Scientist: The target is an acyl-ACP thioesterase N-terminal hotdog domain-containing protein from Solirubrobacterales.

Target sequence: MFTQEMRPGLADCAPSGRIRLDALARWQQDIAYADVEDAGLAHSAVWVVRRTRLRVTRFPRFAERCTLQTFCSGFGRMWAERRTAFGRDGVPGSDVEAVSLWVHLDPVSRQPVQFSEAELAAYAQAAAGRKIRARLKHPSPGAADQLSRWTFRATERDLAGHVNNAAYWQPLEEELLTSDGDPDRLDAEIEFRTPSQPGEKLVLGAGPRRWIVAPEGEVHASVALRDHAARIR

Starting minibinder: MEEYVSVEQLQELIELLEDLIEELDKLDDNDVNEEIMDVAEIFILYLKMVISNNEVVKSSKFLKMIKYFIELVKEVVEEEEEEQ

Folding the sequences together gives this model.
């Protein structure tokens, strides 16, 4: 199991001092790449995130020392599940669990390809034969209301040529920052259905669900809020 | 002969794959059908990435393989519908 220590920096945190959701998403993505590099597999694939669930029982805070642990928790033919736990030294359990599904692409052609023997040898023990499904399950928006507009900036486009998956957490984070109370916990999942380019998007909502859509209607991502609590301060 | 594949052709493949997933989802659950649907989802993602990047895509062995996959899955759907 690959381990890395991190501390929320000034730019990672909300004004209250808790880490932001988009920072959590960046961290779990960054440790995934560090793990691949440590295994000597950095050139073996390009990875694209299909879904990420963040389960926060306690938000890390500014300057707190966090220990992140990550591993491949299962695969399918051309995709892998990764789990990343955020903890504190000497404290049992996890403050945050991130579970993400990654699609495995050839680094040159960018076509989906099965895993090499070297990749299977590196990942198979932690995956323990778990079979992971790649299908996305979130519903389409239907008659959801437009809640806001969201503009992705050019600075959010990554090496894969699209808006980075972590940036998709920002509209939900904006909603949390503009709500009464600071959240104590959160359980949310984003499915990344269609890659997007910088520019204006619409944020639609219905109950615990949000969608980030093109002005023309194509769904780029969908958000499911499973648990969310804010306390009066 | 066109060396390149149009956005409309890529979108047509996406729609065919989506239709196949929908049809398979109506059939009895089994590991084979579930894996077929998962692979179809991944092909859809690839095609959407190509469109989103405005990539100029030559007609390729990979695109021909996607078309062949679609034809094979249609046969699976037809055979399973006859058994129901």
């Amino acid at each position: 199991m690959f381990t890395q220590e991190m501390r929320p920096g000034l730019a990672d945190c909300a004004p209250s001092g808790r880490i932001r959701l988009d920072a959590l998403a960046r961290w779990q993505q960054d440790i995934a790449y560090a793990d691949v590099e440590d295994a000597g597999l950095a050139h073996s694939a390009v990875w694209v995130v299909r879904r990420t669930r963040l389960r926060v029982t306690r938000f890390p805070r500014f300057a707190e020392r966090c220990t992140l642990q990550t591993f491949c928790s299962g695969f399918g033919r051309m995709w892998a599940e990764r789990r990343t736990a955020f903890g504190r030294d000497g404290v049992p359990g996890s403050d945050v669990e991130a579970v993400s599904l990654w699609v495995h692409l050839d680094p040159v052609s960018r076509q989906p390809v099965q895993f090499s023997e070297a990749e299977l040898a590196a990942y198979a023990q932690a995956a323990a034969g778990r079979k992971i499904r790649a299908r996305l399950k979130h519903p389409s928006p239907g008659a959801a209301d437009q809640l806001s507009r969201w503009t992705f900036r050019a600075t959010e486009r990554d090496l894969a040529g699209h808006v980075n998956n972590a940036a998709y957490w920002q509209p939900l984070e904006e909603e949390l920052l503009t709500s009464d109370g600071d959240p104590d916990r959160l359980d949310a999942e984003i499915e990344f259905r269609t890659p997007s380019q910088p520019g204006e998007k619409l944020v639609l909502g219905a109950g615990p669900r949000r969608w980030i859509v093109a002005p023309e209607g194509e769904v780029h991502a969908s958000v499911a809020l499973r648990d969310h609590a804010a306390r009066i301060r | 002969m066109e060396e390149y594949v149009s956005v409309e052709q890529l979108q047509e493949l996406i729609e065919l794959l989506e239709d196949l997933i929908e049809e398979l989802d109506k059939l009895d659950d089994n590991d084979v059908n579930e894996e077929i649907m998962d692979v179809a989802e991944i092909f859809i993602l690839y095609l959407k990435m190509v469109i989103s990047n405005n990539e100029v895509v030559k007609s390729s062995k990979f695109l021909k393989m996607i078309k062949y996959f679609i034809e094979l899955v249609k046969e699976v759907v037809e055979e399973e519908e006859e058994e129901q």

All structures and binding effects here come from computation, not measurement.

The first candidate carries Val39Glu in helix 2 and Phe62Tyr in helix 3. How does it fare?

Colleague: It is predicted to bind about as well as its parent, the starting design, which we keep. Glu39 trades contact with the target's Met78 for a salt bridge to Arg77, while Tyr62 leaves the target's Gln111 and Pro112. These shifts may offset each other.

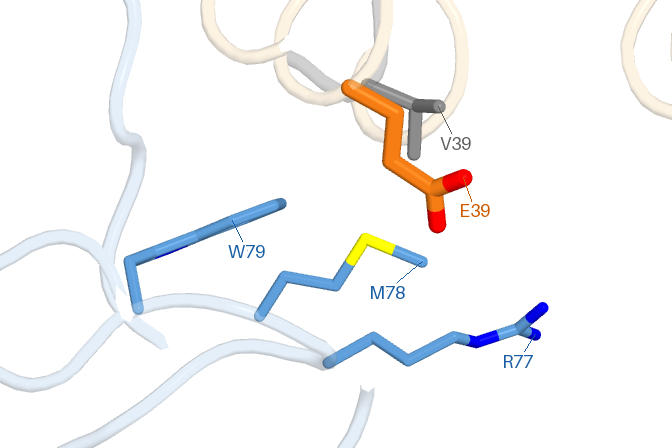
Val39Glu near target Arg77, Met78 and Trp79, with the old side chain gray, the new one orange and target residues blue. Throughout, dashed lines are the polar contacts of just the one model drawn; some don't hold up in repeat predictions, and the text doesn't count them.

Scientist: What about Asp38Tyr and Lys48Phe, both in helix 2?

Colleague: A large predicted loss, with no reliable placement of the binder. In the parent, Asp38 pairs with the target's Arg133 and hydrogen-bonds to the backbone of Ala134 and Arg135, while Lys48 bonds to target Thr194. Bulky rings probably cannot replace these polar links.

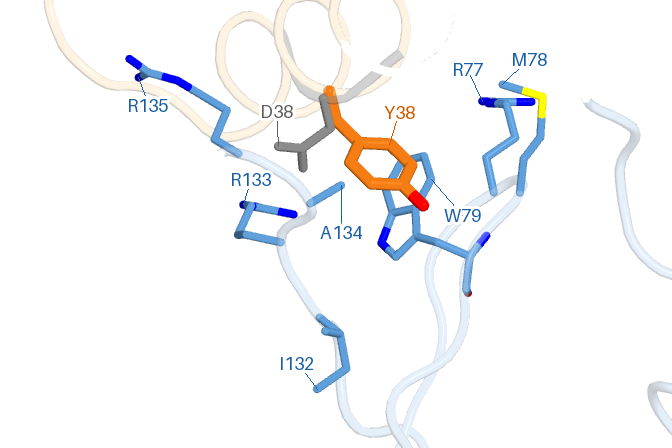
Asp38Tyr overlaid on the parent's pose, near target Trp79, Arg133, Ala134 and Arg135.

Scientist: And Asp19Glu in helix 1, with Phe62Met and Glu82Lys in helix 3?

Colleague: Predicted binding is essentially unchanged. Met62 lies against the target's Gln111 and Pro112 as phenylalanine does, and the other edited positions make no lasting contact.

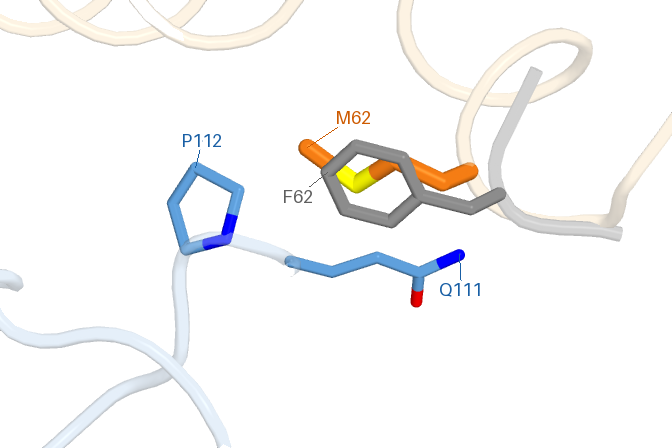
Phe62Met beside target Gln111 and Pro112.

Scientist: Suppose helix 2 takes Leu45Glu, Tyr46His and Lys48Ile.

Colleague: That is expected to reduce affinity sharply. Glu45 forms salt bridges with the target's Arg50 and Arg193, but gives up leucine's contact with Val103 and Pro195. His46 loses target Arg110, and Ile48 loses the hydrogen bond to Thr194. The new charge pairs apparently cannot compensate.

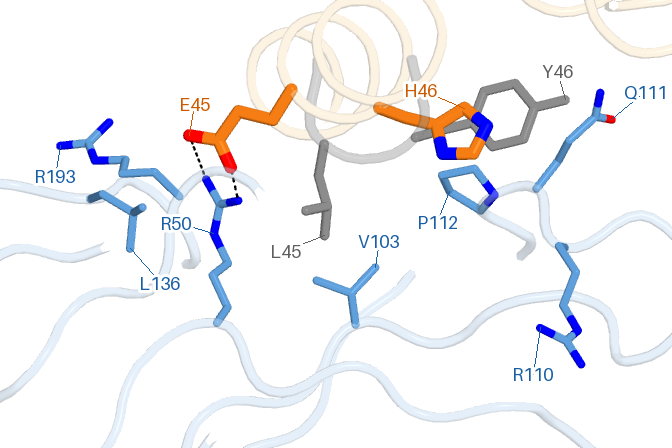
Leu45Glu and Tyr46His among target Arg50, Val103, Arg110, Pro112 and Arg193.

Scientist: How about Asp31Glu in helix 2 with Phe62Asp?

Colleague: No real change is predicted. Position 31 stays clear of the target, and Asp62 replaces the ring's contacts with a hydrogen bond from its backbone to target Gln111. The ring seems dispensable.

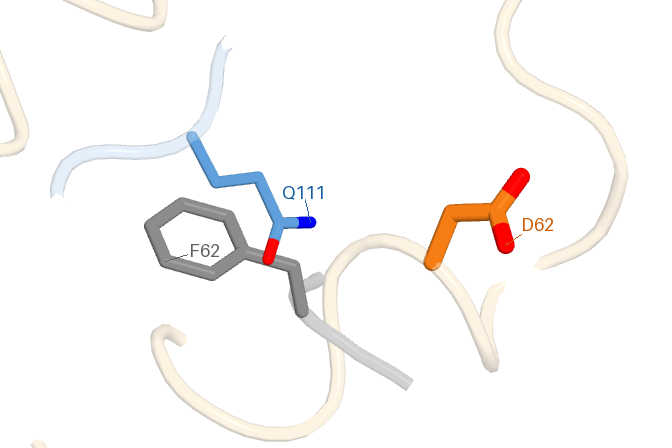
Phe62Asp near target Gln111, with the old binder overlaid on the new pose.

Scientist: What comes of Asp25Glu in helix 1, with Val39Met and Phe62Asn?

Colleague: Predicted affinity holds level, so the parent stays. Glu25 preserves the salt bridge to the target's Arg135. Met39 adds target Arg77 to valine's contacts with Met78 and Trp79, while Asn62 only grazes the target.

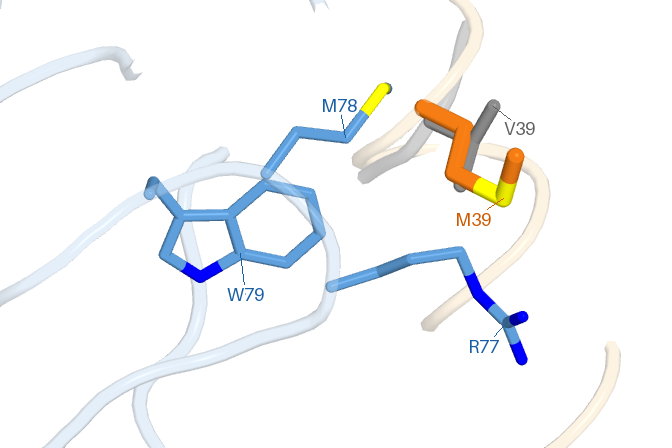
Val39Met beside target Arg77, Met78 and Trp79.

Scientist: Then Asp31Leu, Tyr46His and Met49Arg, all in helix 2?

Colleague: This candidate is predicted to bind far worse. Met49 rests against the target's Val48, Leu105 and His162. Arginine abandons them and brings its positive charge near target Arg110, a likely penalty despite bonding to that residue's backbone. His46 bonds there too and may share the blame, while Leu31 makes no steady contact.

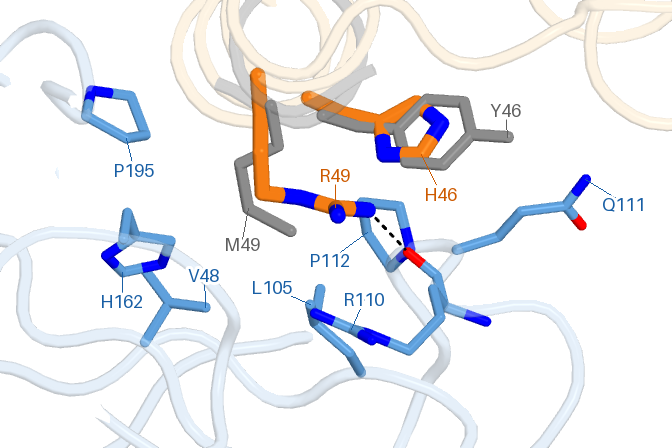
Met49Arg and Tyr46His among target Val48, Leu105, Arg110, Pro112 and His162.

Scientist: What do Glu34Phe, Glu35Asp and Asn53Phe do in that helix?

Colleague: They leave predicted binding about the same. Phe34 still touches the target's Arg133, and Asp35 switches its salt bridge from Arg77 to Lys131. Phe53 gives up a hydrogen bond to target His162 but spreads across Ala160, Gly161 and His162, plausibly an even exchange.

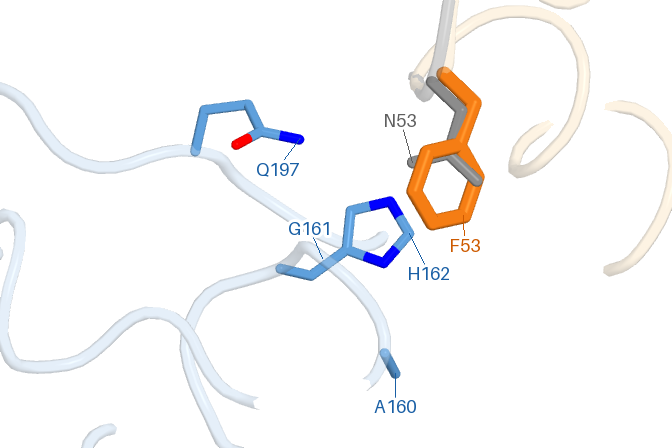
Asn53Phe beside target Ala160, Gly161 and His162.

Scientist: And Val7Glu in helix 1, with Met37Gln and Ile42Val in helix 2?

Colleague: A predicted gain, and this becomes the parent. Gln37 keeps contact with the target's Arg135 and adds a hydrogen bond to Arg133. The smaller Val42 loses target Ala134 but still fits against Met78, Trp79, Val103 and Pro112. Glu7 stays off the interface. The binder's Glu41 also gains bonds to target Arg135 and the Leu136 backbone. A better polar fit may explain the gain, though no edit is isolated.

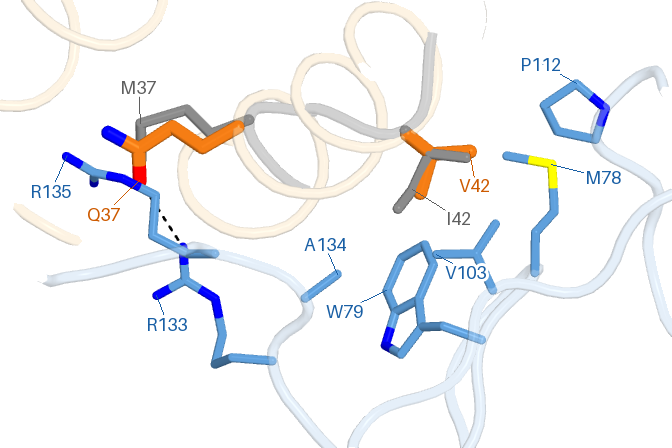
Ile42Val and Met37Gln among target Met78, Trp79, Val103, Pro112, Arg133 and Arg135.

Scientist: From that parent, what about Gln37Arg and Phe62Thr?

Colleague: The pair is expected to reduce affinity. Arg37 loses the bond to the target's Arg133 and sits near the like-charged Arg135. Thr62 bonds to target Gln111 but leaves Pro112. Since position 62 tolerates several substitutions, repulsion at 37 is the likelier cause.

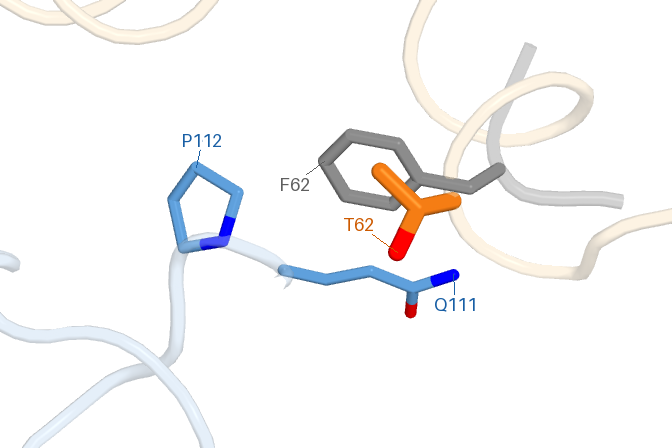
Phe62Thr beside target Gln111 and Pro112.

Scientist: How do Glu41Ser and Val42Leu compare, in helix 2?

Colleague: They are predicted to bind worse. Leu42 touches the same target residues as valine. The short, neutral Ser41, however, loses the salt bridges to the target's Arg50 and Arg135 and the bond to Leu136, which probably accounts for the drop.

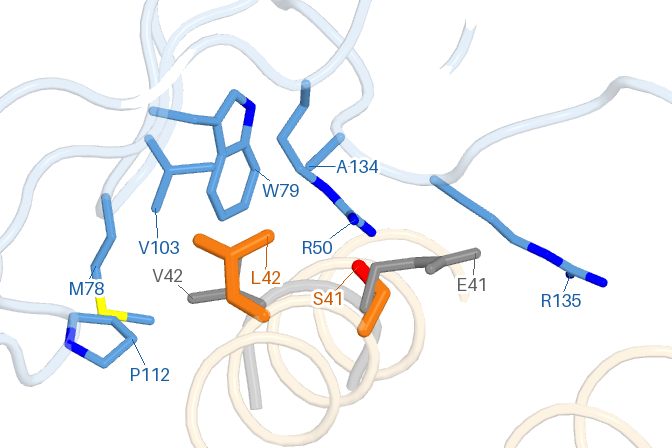
Val42Leu and Glu41Ser among target Arg50, Met78, Trp79, Val103 and Arg135.

Scientist: What if Gln37Arg comes with Glu41Lys and Lys48Ile?

Colleague: The predicted loss is severe, and the binding arrangement is too uncertain to read. From the parent's structure, I infer that Arg37 and Lys41 would face the target's arginines. Ile48 also cannot make lysine's hydrogen bonds to target Thr194 and the Arg193 backbone.

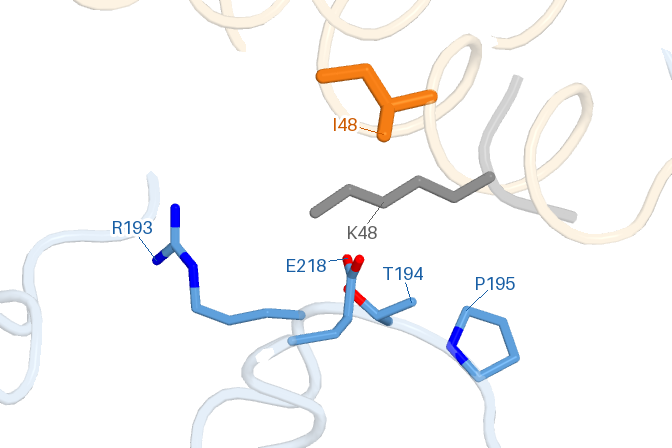
Lys48Ile overlaid on the parent's pose, near target Arg193, Thr194, Pro195 and Glu218.

Scientist: And Ile21Tyr and Asp25Glu in helix 1, with Glu35Leu?

Colleague: That is a predicted loss. Tyr21 replaces simple contact with the target's Arg135 with a hydrogen bond, and Glu25 keeps its salt bridge there, but the binder's Glu41 loses its own. Leu35 touches target Arg77 without pairing with its charge. Weaker charge pairing may be responsible.

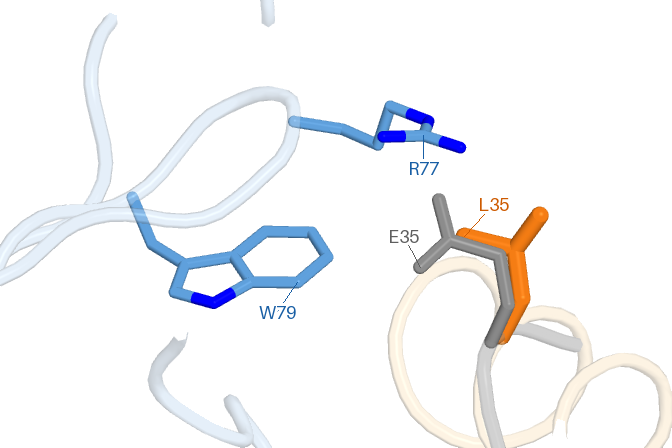
Glu35Leu beside target Arg77 and Trp79.

Scientist: What happens with Glu35Asp, Gln37Arg and Met49Tyr?

Colleague: Predicted binding is much worse, even though Asp35 pairs with the target's Arg77, Lys131 and Arg133. Arg37 again approaches target Arg135. Tyr49 bonds to target Arg110 and touches Val48 and His162, but loses Leu105, so a large polar ring may suit that nonpolar patch poorly.

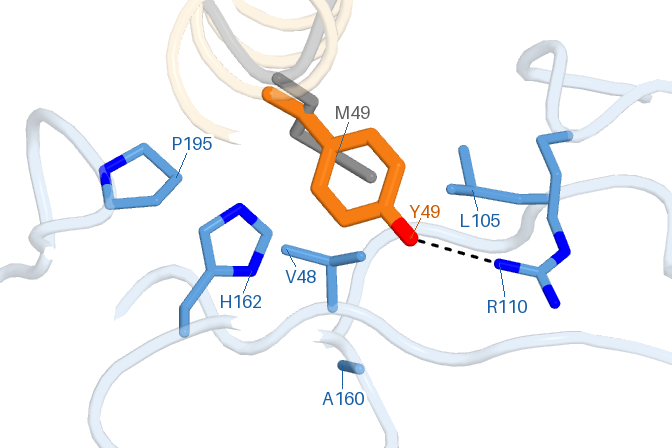
Met49Tyr among target Val48, Leu105, Arg110 and His162.

Scientist: How about Glu41Asn with Tyr46Arg?

Colleague: These are expected to reduce affinity. Asn41 merely brushes the target's Arg50 and Arg135, again suggesting that the negative charge matters. Arg46 bonds to the target's Arg110 backbone but loses tyrosine's contact with Gln111. The parent stands.

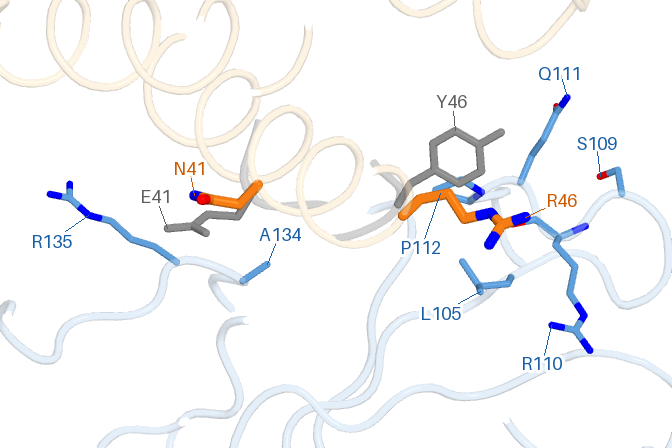
Tyr46Arg and Glu41Asn near target Arg110, Gln111, Pro112 and Arg135.

Scientist: And Val42Asp, Asn53Thr and Phe62Ser?

Colleague: The candidate is predicted to bind far worse. Asp42 loses the target's Met78 and Val103, and placing a charge in that hydrophobic site is probably costly. Thr53 touches target His162 and Ser62 bonds to Gln111, both at positions that tolerate other edits.

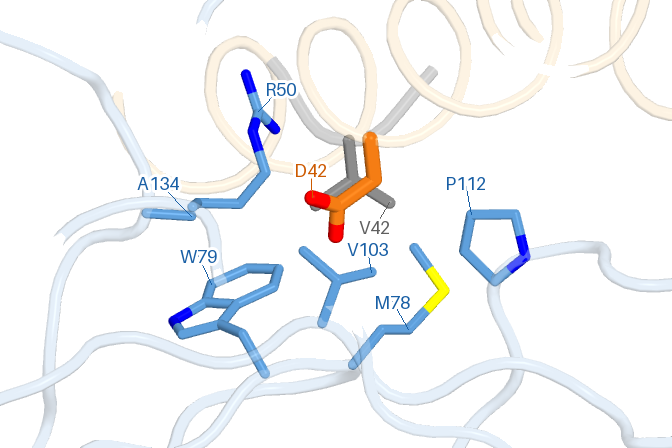
Val42Asp among target Met78, Trp79, Val103 and Pro112.

Scientist: What about Ile21Lys in helix 1 and Glu34Asn in helix 2?

Colleague: Together they are expected to enhance affinity, and both pass into the new parent. Lys21 loses steady contact with the target's Arg135, and Asn34 replaces a salt bridge to Arg133 with a hydrogen bond. Those changes don't explain the gain. Contacts gained elsewhere may help: the binder's Phe43 meets target Pro112, and its Leu45 meets Pro195.

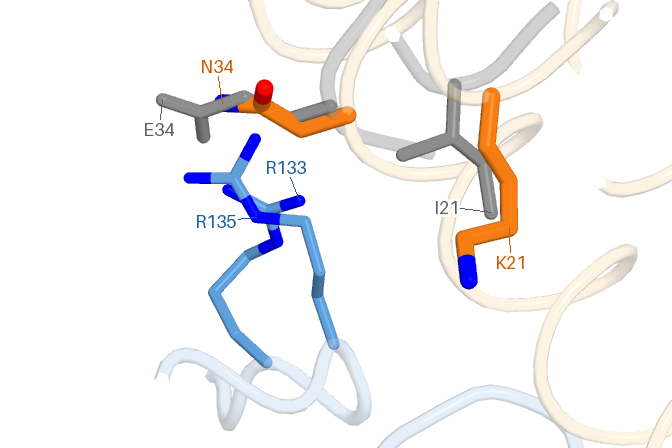
Glu34Asn and Ile21Lys near target Arg133 and Arg135.

Scientist: And Met49Leu with Leu72Ile in helix 3?

Colleague: Predicted binding stays about level, so neither is kept. Leu49 retains the target's Pro195 but loses Val48 and Leu105, and Ile72 retains Met78 but loses Gln114. Perhaps staying nonpolar at 49 matters more than the exact contacts.

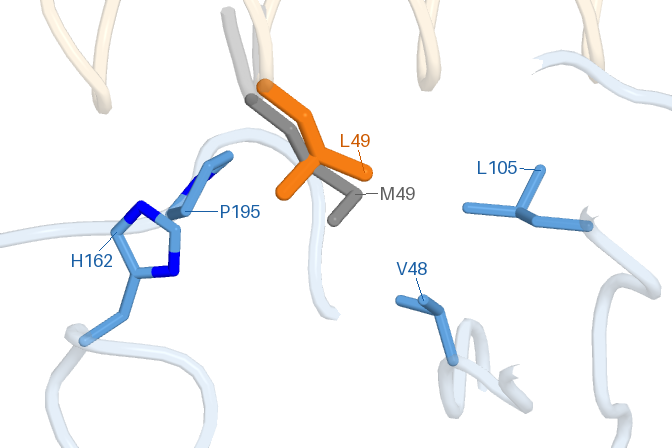
Met49Leu near target Val48, Leu105, His162 and Pro195.

Scientist: Which design comes out best overall?

Colleague: The one carrying Val7Glu, Ile21Lys, Glu34Asn, Met37Gln and Ile42Val. It is predicted to bind better than the start, with a confidently modelled interface.

Final sequence: MEEYVSEEQLQELIELLEDLKEELDKLDDNDVNNEIQDVAEVFILYLKMVISNNEVVKSSKFLKMIKYFIELVKEVVEEEEEEQ

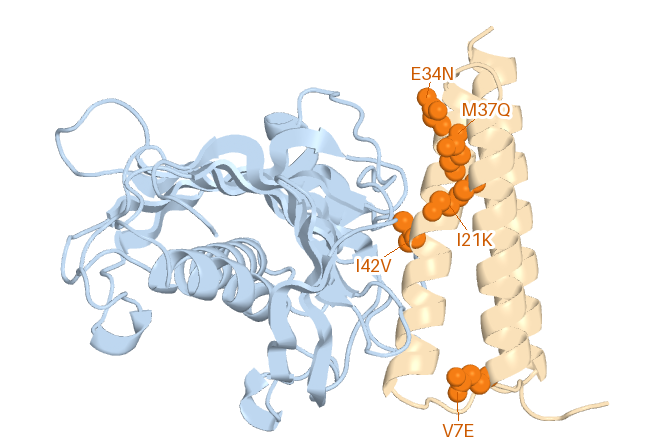
The final complex, with the target pale blue, the binder pale orange and side chains that differ from the start as orange spheres.

Scientist: So what does this target want from a binder?

Colleague: The predictions favor an interface carried by helix 2, with a nonpolar center and acids facing the target's arginines. That means a hydrophobic residue such as Val42 against target Met78, Trp79, Val103 and Pro112, Leu45 against Val103 and Pro195, and methionine or leucine at 49. Around them, they favor Asp38 for target Arg133 and the neighboring backbone, Glu41 for Arg50, and acids at 25 and 35 for Arg135 and Arg77. Neutral amides fit at 34 and 37, Tyr46 covers the target loop from Arg110 to Pro112, and Lys48 bonds to Thr194. Positions 39, 53 and 62 look more forgiving.

Because the edits come in groups, individual effects remain inferences. Still, the predictions argue against positive charge at 37 or 41, charge at 42, 45 or 49, tyrosine at 49, and replacing Asp38, Glu41, Tyr46 or Lys48.